# Shaping a minibinder against a sensor histidine kinase

We started from a helical minibinder of 94 residues, set against a sensor histidine kinase from Alphaproteobacteria, or possibly just one domain of it.

The target: MISLTARANEAFGEASRDLLGRISALGRAHEFVRPHSEKSQPEGKEVTLATLLATIFETYPAFSERRIAISGPDIAVESRAATPVALVFHELATNAMKYGALSNPEGRISLDLSTEDEMVRFRWREHGAHIDKASEPQTGFGSRLIELAVKQQLGGNYERTWHDDGVELVMDVRKSRLQEPS

The starting binder: HNPLIDALMNKLDYLIYRLEVLAAMVQEVMARINDYSPEELREIQREFIEEYMRLAEEYAEYDELYFDERYRDRIRRAARDGGPGGRRAAAAAR

Predicted complex (target, then binder):
């Protein structure tokens, strides 16, 4: 039987590692925002969604194991996209590791990008999750961050759908919020 | 050279510094976790999460201001470098 103190220490440790990961993710995104002046500048001049997403996911073992697959057209993006995209996908990946597809060795994620007119659609689809792990949808701090990033910073909308084998989140954003207005 | 753009970037850099300080505080409490009761840890956790959210929200706000001012600055520069079309761009930027 685990003592109440040991249980509290484990819960605090998990929350603290999550918070440190969020701080790190925002710090890395900020480097795309800063003008070029430091040795840690990104290589190349063009930032694309593929490059940005790879930077976000490269800290997750599942990505190097090819359990997070990104597909669809690659789009050039301005540095203004870095922070909100990082907030959304860091939260999605963290939740997948703790409660979703990535908590199982066989689980996988597809992130499908598509464009139509002036909109970009991000479809995050988890497979191989056990839905009964959480009796209710996750709400709270992570949901506030996704709301901030999608609705305030990207000016978009999103919808979450629960399937038998995993969650799906579809986010729609105007190209003009990811790219410089023409 | 736009001093407002510089000031907004300095603010964003400061917010990142504040987040790094928070990370150090988180790590310090983790290193001394046995010095705290379960109730103290729950309260500290709530305070850390609230501080992070406040800093992230402030970052989002200044991030928007920074990019808005960069856009306006680009429009103003185009107006100074151009002829009649440049004057129209400057008027639109106001």
């Amino acid at each position: 039987m685990i003592s109440l103190t040991a249980r509290a220490n484990e819960a605090f440790g998990e929350a603290s590692r999550d918070l440190l990961g969020r701080i790190s993710a925002l710090g890395r995104a900020h480097e795309f925002v800063r003008p070029h002046s430091e040795k840690s500048q990104p290589e190349g001049k063009e930032v694309t969604l593929a490059t940005l997403l790879a930077t976000i996911f490269e800290t997750y073992p599942a990505f190097s194991e090819r359990r997070i697959a990104i597909s669809g057209p690659d789009i050039a993006v301005e540095s203004r996209a870095a922070t909100p995209v990082a907030l959304v996908f860091h939260e999605l990946a963290t939740n997948a590791m703790k409660y979703g597809a990535l908590s199982n060795p066989e689980g996988r994620i597809s992130l499908d990008l598509s464009t139509e007119d002036e909109m970009v659609r991000f479809r995050w689809r988890e497979h191989g999750a056990h839905i009964d792990k959480a009796s209710e949808p996750q709400t709270g701090f992570g949901s506030r961050l996704i709301e901030l990033a999608v609705k305030q910073q990207l000016g978009g909308n999103y919808e979450r759908t629960w399937h038998d084998d995993g969650v799906e989140l579809v986010m729609d954003v105007r190209k003009s919020r990811l790219q410089e207005p023409s | 050279h736009n001093p407002l753009i510089d000031a907004l970037m300095n603010k964003l850099d400061y917010l990142i510094y504040r987040l790094e300080v928070l990370a150090a505080m988180v790590q310090e409490v983790m290193a001394r976790i046995n010095d705290y009761s379960p109730e103290e840890l729950r309260e500290i956790q709530r305070e850390f999460i609230e501080e992070y959210m406040r800093l992230a929200e402030e970052y989002a706000e200044y991030d928007e201001l920074y990019f808005d001012e960069r856009y306006r600055d680009r429009i103003r520069r185009a107006a100074r470098d151009g002829g009649p079309g440049g004057r129209r761009a400057a008027a639109a930027a106001r």

Every structure and outcome here came from prediction, and nothing was measured.

The binder's first helix lay along a helix of the target, from N9 to R34. Its second helix ran back alongside and also reached the target's F141, L145 and L148. Each variant was compared with the best design so far, which we will call the parent. Mutations always refer to the binder.

## 1. Y52D+M53D

Y52D+M53D left the binder a far weaker one in prediction, with no reliable placement on the target. Binder Y52 had nestled among the target's L19, R22, I23, F141 and L145, while M53 had met F141, R144, L145 and L148. Short, charged aspartates probably could neither fill this largely oily patch nor afford to shed their water there.

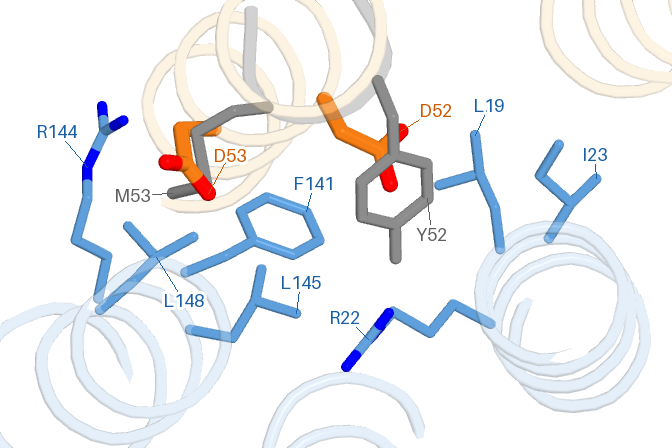
Y52D+M53D overlaid on the parent's pose near target L19, I23, F141 and L145, with old side chains gray, new ones orange and target residues blue. Each close-up shows one of several predicted models, with close polar atoms joined by dashes; some don't hold up in repeat predictions, and the text doesn't count them.

## 2. D13L+Y52L+M53E+A60L

In silico, D13L+Y52L+M53E+A60L sharply lowered affinity, and again no dependable pose emerged. Leucine could not replace binder D13's hydrogen bond to target H30 or its salt bridge to target R34. Meanwhile, position 52 lost its ring, 53 became charged, and 60 grew beside target L148 and Q153. We could not single out a cause.

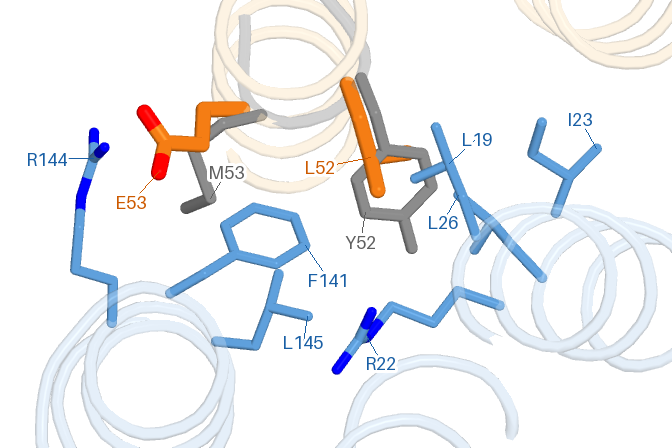
Y52L+M53E overlaid on the parent's pose near target L19, R22, I23, F141 and L145.

## 3. Y52R

The model's output for Y52R was severely impaired binding, with no settled pose. This time one mutation sufficed. Arginine would bring a positive charge among hydrophobic side chains and next to the target's own R22, which likely made it a poor substitute for the tyrosine ring.

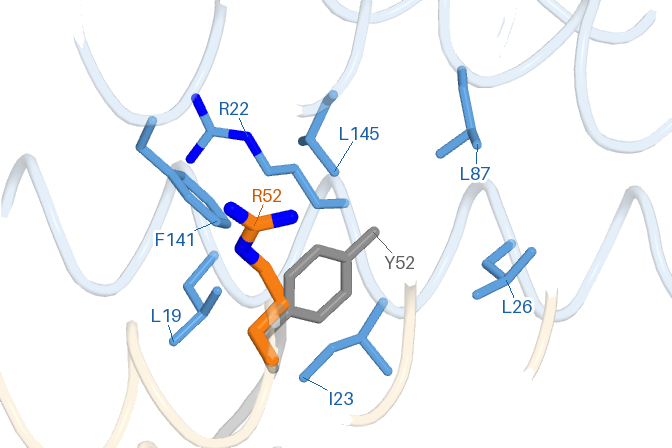
Y52R overlaid on the parent's pose near target L19, R22, I23, F141 and L145.

## 4. L12R+A60P+Y71F+R74M

L12R+A60P+Y71F+R74M left us with a much weaker predicted binder that could not be placed with confidence. Binder L12 had only grazed target H30, and Y71 had no steady partner. Proline at 60 may have disrupted the second helix, and methionine at 74 could not keep the salt bridge to target E180, but neither was tested alone.

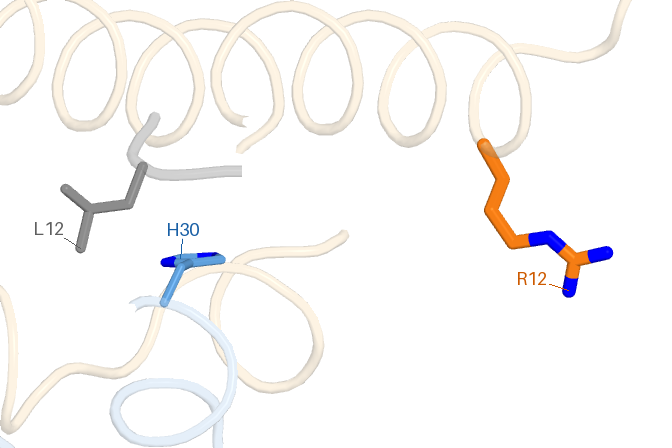
L12R overlaid on the parent's pose beside target H30.

## 5. I16L

In silico, I16L raised affinity, and this variant became the parent. The isoleucine had rested against target H30, and leucine kept that contact while also reaching target G27. Leucine branches farther from the backbone, which may have let it settle over the space a glycine leaves open. Elsewhere, binder R74 lost some packing against target E180.

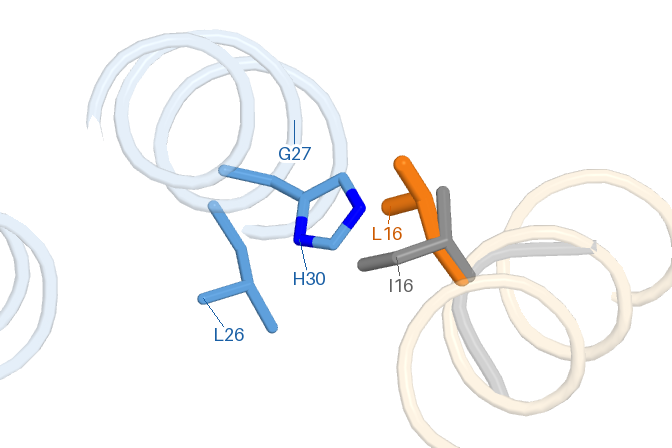
I16L beside target L26, G27 and H30.

## 6. D13Y+I49Y

The model returned impaired binding for D13Y+I49Y. Tyrosine 49 kept the contact with target F141, added A15 and L19, and hydrogen-bonded to the target's D18 and A15 backbone. Tyrosine 13, however, only brushed target H30, giving up the aspartate's hydrogen bond and its salt bridge to R34. Binder L16 also slipped off target G27. The losses at this end may have outweighed the gains.

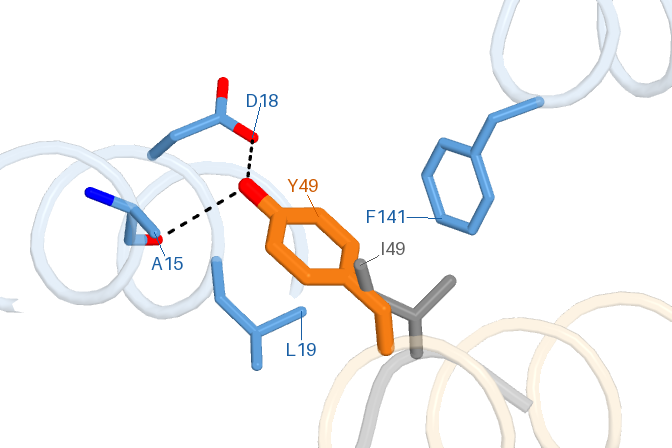
I49Y among target A15, D18, L19 and F141.

## 7. M53Y+E57P

M53Y+E57P left the binder weaker by prediction. Tyrosine 53 traded the target's R144 and L148 for G142 and hydrogen bonds to R22 and E91, while position 57 moved from target L148 to L145. Binder Y52 lost hold of target F141 and L145. The bulky neighbor, the mid-helix proline, or both may have unsettled it.

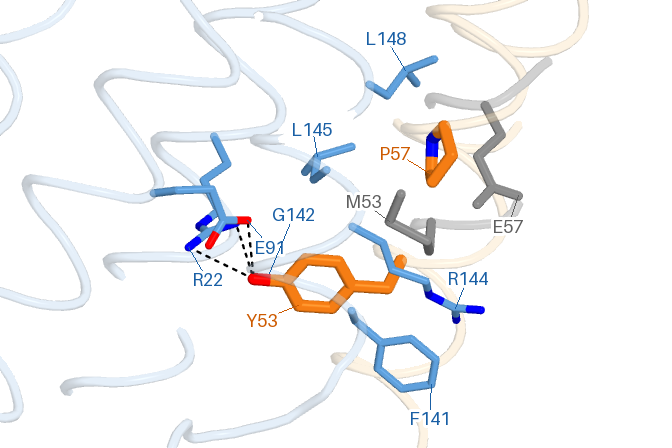
M53Y+E57P near target R22, E91, F141, L145 and L148.

## 8. L22V+E50L+E57Y+R70Q

In silico, L22V+E50L+E57Y+R70Q lowered affinity. Binder V22 still met target I23, and neither L50 nor Q70 held a steady contact. Tyrosine 57 lay against target R144 and L148, but binder M53 came away from L145 and L148. The ring may have displaced the methionine, although the other mutations could have contributed.

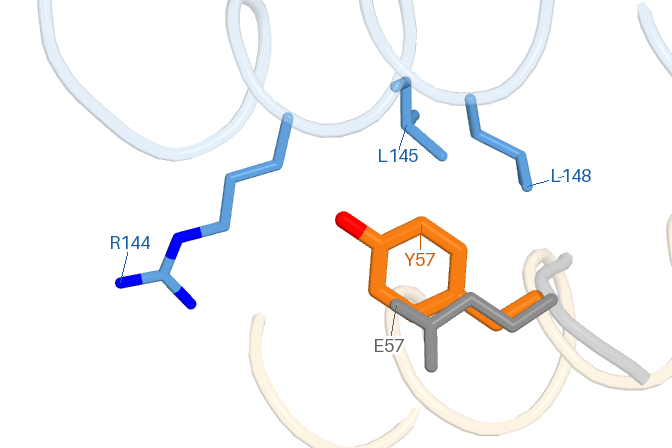
E57Y beside target R144, L145 and L148.

## 9. Q45A

For Q45A, the model gave essentially unaltered binding, so the parent stayed. Glutamine had touched target F12 and A15, and alanine retained only F12. The long polar side chain apparently added little here.

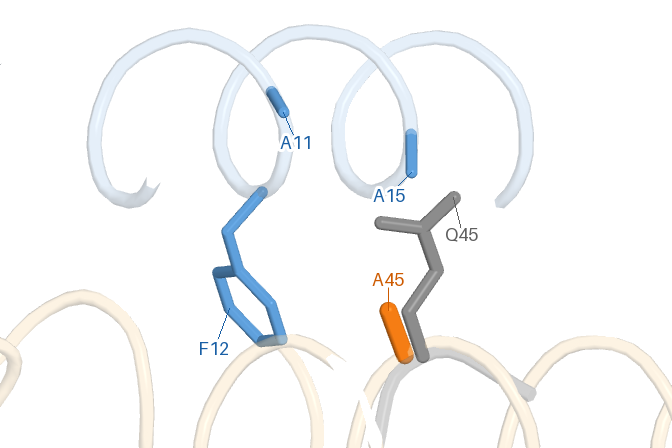
Q45A near target A11, F12 and A15.

## 10. F67G+Y71D

F67G+Y71D left the binder far weaker in prediction. Binder F67 had covered target V33, S79 and R80, and Y71 had leaned on P181 in this parent. Neither replacement kept a steady contact, and the pose shifted, separating binder L16 from target G27 and binder I49 from target F141. The rings may have braced this end, and glycine may also have loosened the helix.

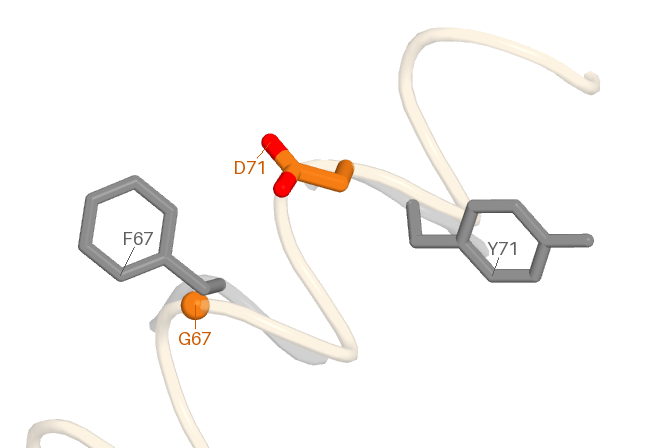
F67G+Y71D, with the old binder overlaid on the new pose and no target residue close enough to draw.

## 11. M9F+L19I+A23I+F48R

In silico, M9F+L19I+A23I+F48R greatly reduced affinity, leaving no trustworthy pose. Binder M9 had touched target V33, R34 and P35, binder L19 and A23 had flanked target I23, and binder F48 had met target F12. Charge beside that phenylalanine was one plausible cause, and crowding from the reshaped hydrophobic side chains was another.

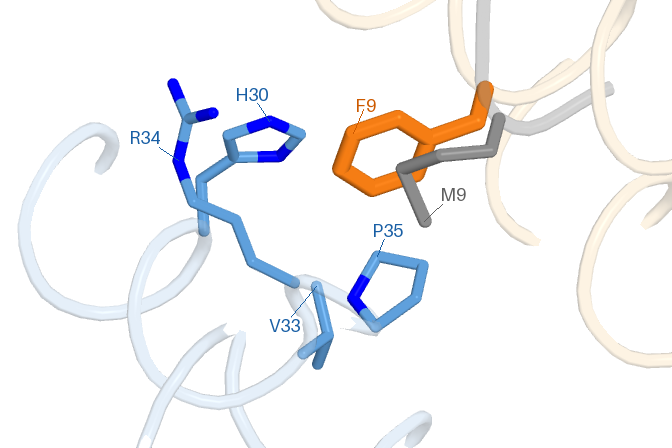
M9F near target H30, V33, R34 and P35.

## 12. M9Q+L22F+F48M+Y52H

The model showed about the same binding for M9Q+L22F+F48M+Y52H, and the parent was retained. Histidine 52 kept target L19, R22 and F141 but lost I23 and L145. Methionine 48 held target F12 and added A15 and L19, phenylalanine 22 switched from target I23 to L19, and glutamine 9 moved to target H36. A smaller ring at 52 was thus tolerated in this company, perhaps because its neighbors compensated.

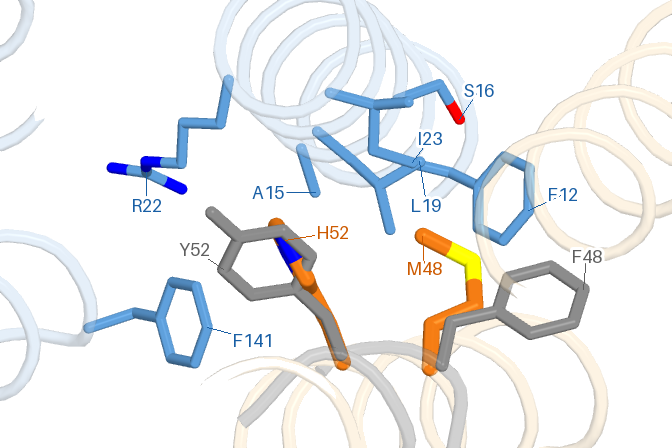
Y52H+F48M near target F12, A15, L19, R22 and F141.

## 13. R18Q+E20K+A91E+A92L

R18Q+E20K+A91E+A92L left the binder stronger in prediction, and all four mutations joined I16L in the new parent. Positions 18 and 20 lay in the binder's first helix, and 91 and 92 in its third. None touched the target steadily before or after, so the contacts did not explain the gain.

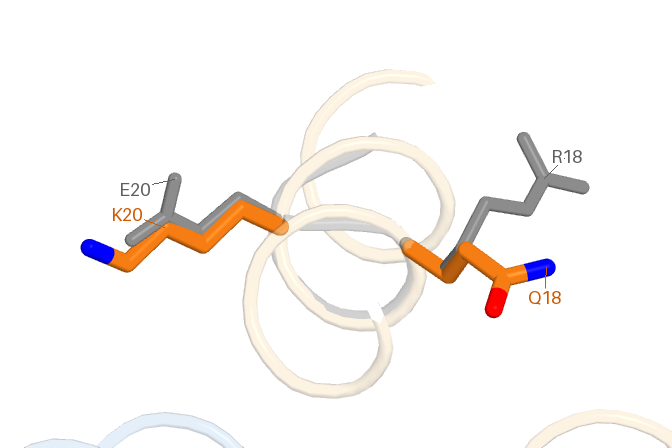
R18Q+E20K, with no target residue close enough to draw.

## 14. A60I+D63E

In silico, A60I+D63E raised affinity, and the pair was carried forward. Isoleucine 60 kept target L148 and Q153 and reached on to L87. Aspartate 63 had only skimmed the surface, whereas the longer glutamate hydrogen-bonded to target T83 and Q153. Extra reach plausibly helped, though we could not divide the credit. The gain came despite losses elsewhere, including binder E50's salt bridge to target R144.

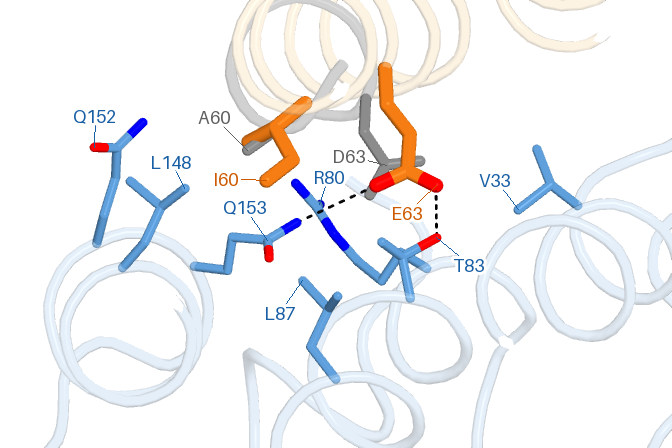
A60I+D63E near target T83, L87, L148 and Q153.

## 15. I49T

The model's verdict on I49T was roughly unchanged binding, and the parent stood. The smaller, more polar threonine let go of target F141 and only grazed target L19. Binder Y52 also lost F141, while binder F67 gained target S182. The isoleucine's contact seemed dispensable in this setting.

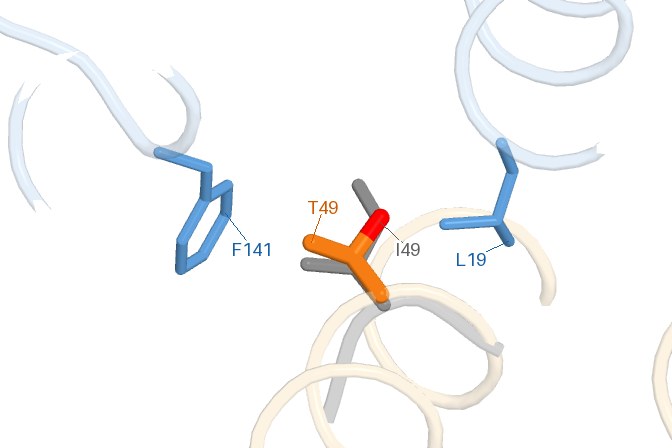
I49T near target L19 and F141.

## 16. N34L+Y66H

N34L+Y66H left the binder far weaker by prediction, so neither mutation was kept. Leucine 34 could not make the asparagine's hydrogen bond to target N9, and histidine 66 lost the tyrosine's contact with target V33. These sites lay at opposite ends of the interface, and either or both could have caused the drop.

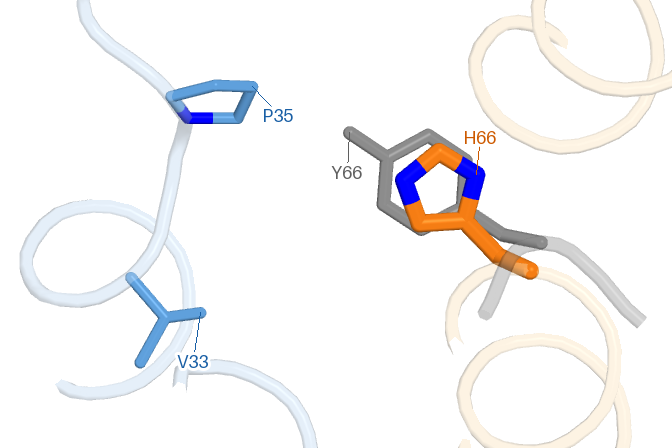
Y66H near target V33 and P35.

## What this target wants from a binder

The best design was variant 14, carrying I16L+R18Q+E20K+A60I+D63E+A91E+A92L. Its predicted binding was far better than that of the start, and its interface was modelled with confidence.

Its sequence: HNPLIDALMNKLDYLLYQLKVLAAMVQEVMARINDYSPEELREIQREFIEEYMRLAEEYIEYEELYFDERYRDRIRRAARDGGPGGRRAAELAR

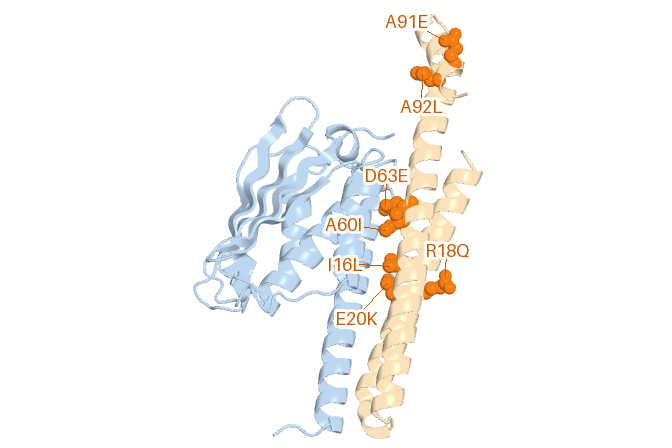
The whole final complex, with the target pale blue, the binder pale orange and side chains that differ from the start as orange spheres.

At the center, the predictions favored a ring at binder position 52, against target L19, R22, I23, F141 and L145, with a flexible, hydrophobic methionine beside it at 53. Tyrosine filled the site, and histidine was tolerated alongside other mutations. Around target F12, they favored a nonpolar cluster including binder V29, M30, I33, L41, I44 and either phenylalanine or methionine at 48. Binder positions 45 and 49 accepted smaller side chains.

Farther along, they favored leucine at binder 16 over target G27 and H30, and isoleucine at 60 paired with glutamate at 63, reaching target L87, T83 and Q153. The best design also kept binder D13 bonded to target H30 and R34, binder N34 bonded to target N9, and the binder's Y66 and F67 rings on target V33. Variants that removed any of these fared worse, though always with other mutations present.

The clearest thing to avoid was charge at binder 52. More tentatively, the predictions argued against charge at 48 or 53, proline or glycine within the second helix, and trading established polar bonds for bulk, since new contacts alone did not ensure better predicted binding.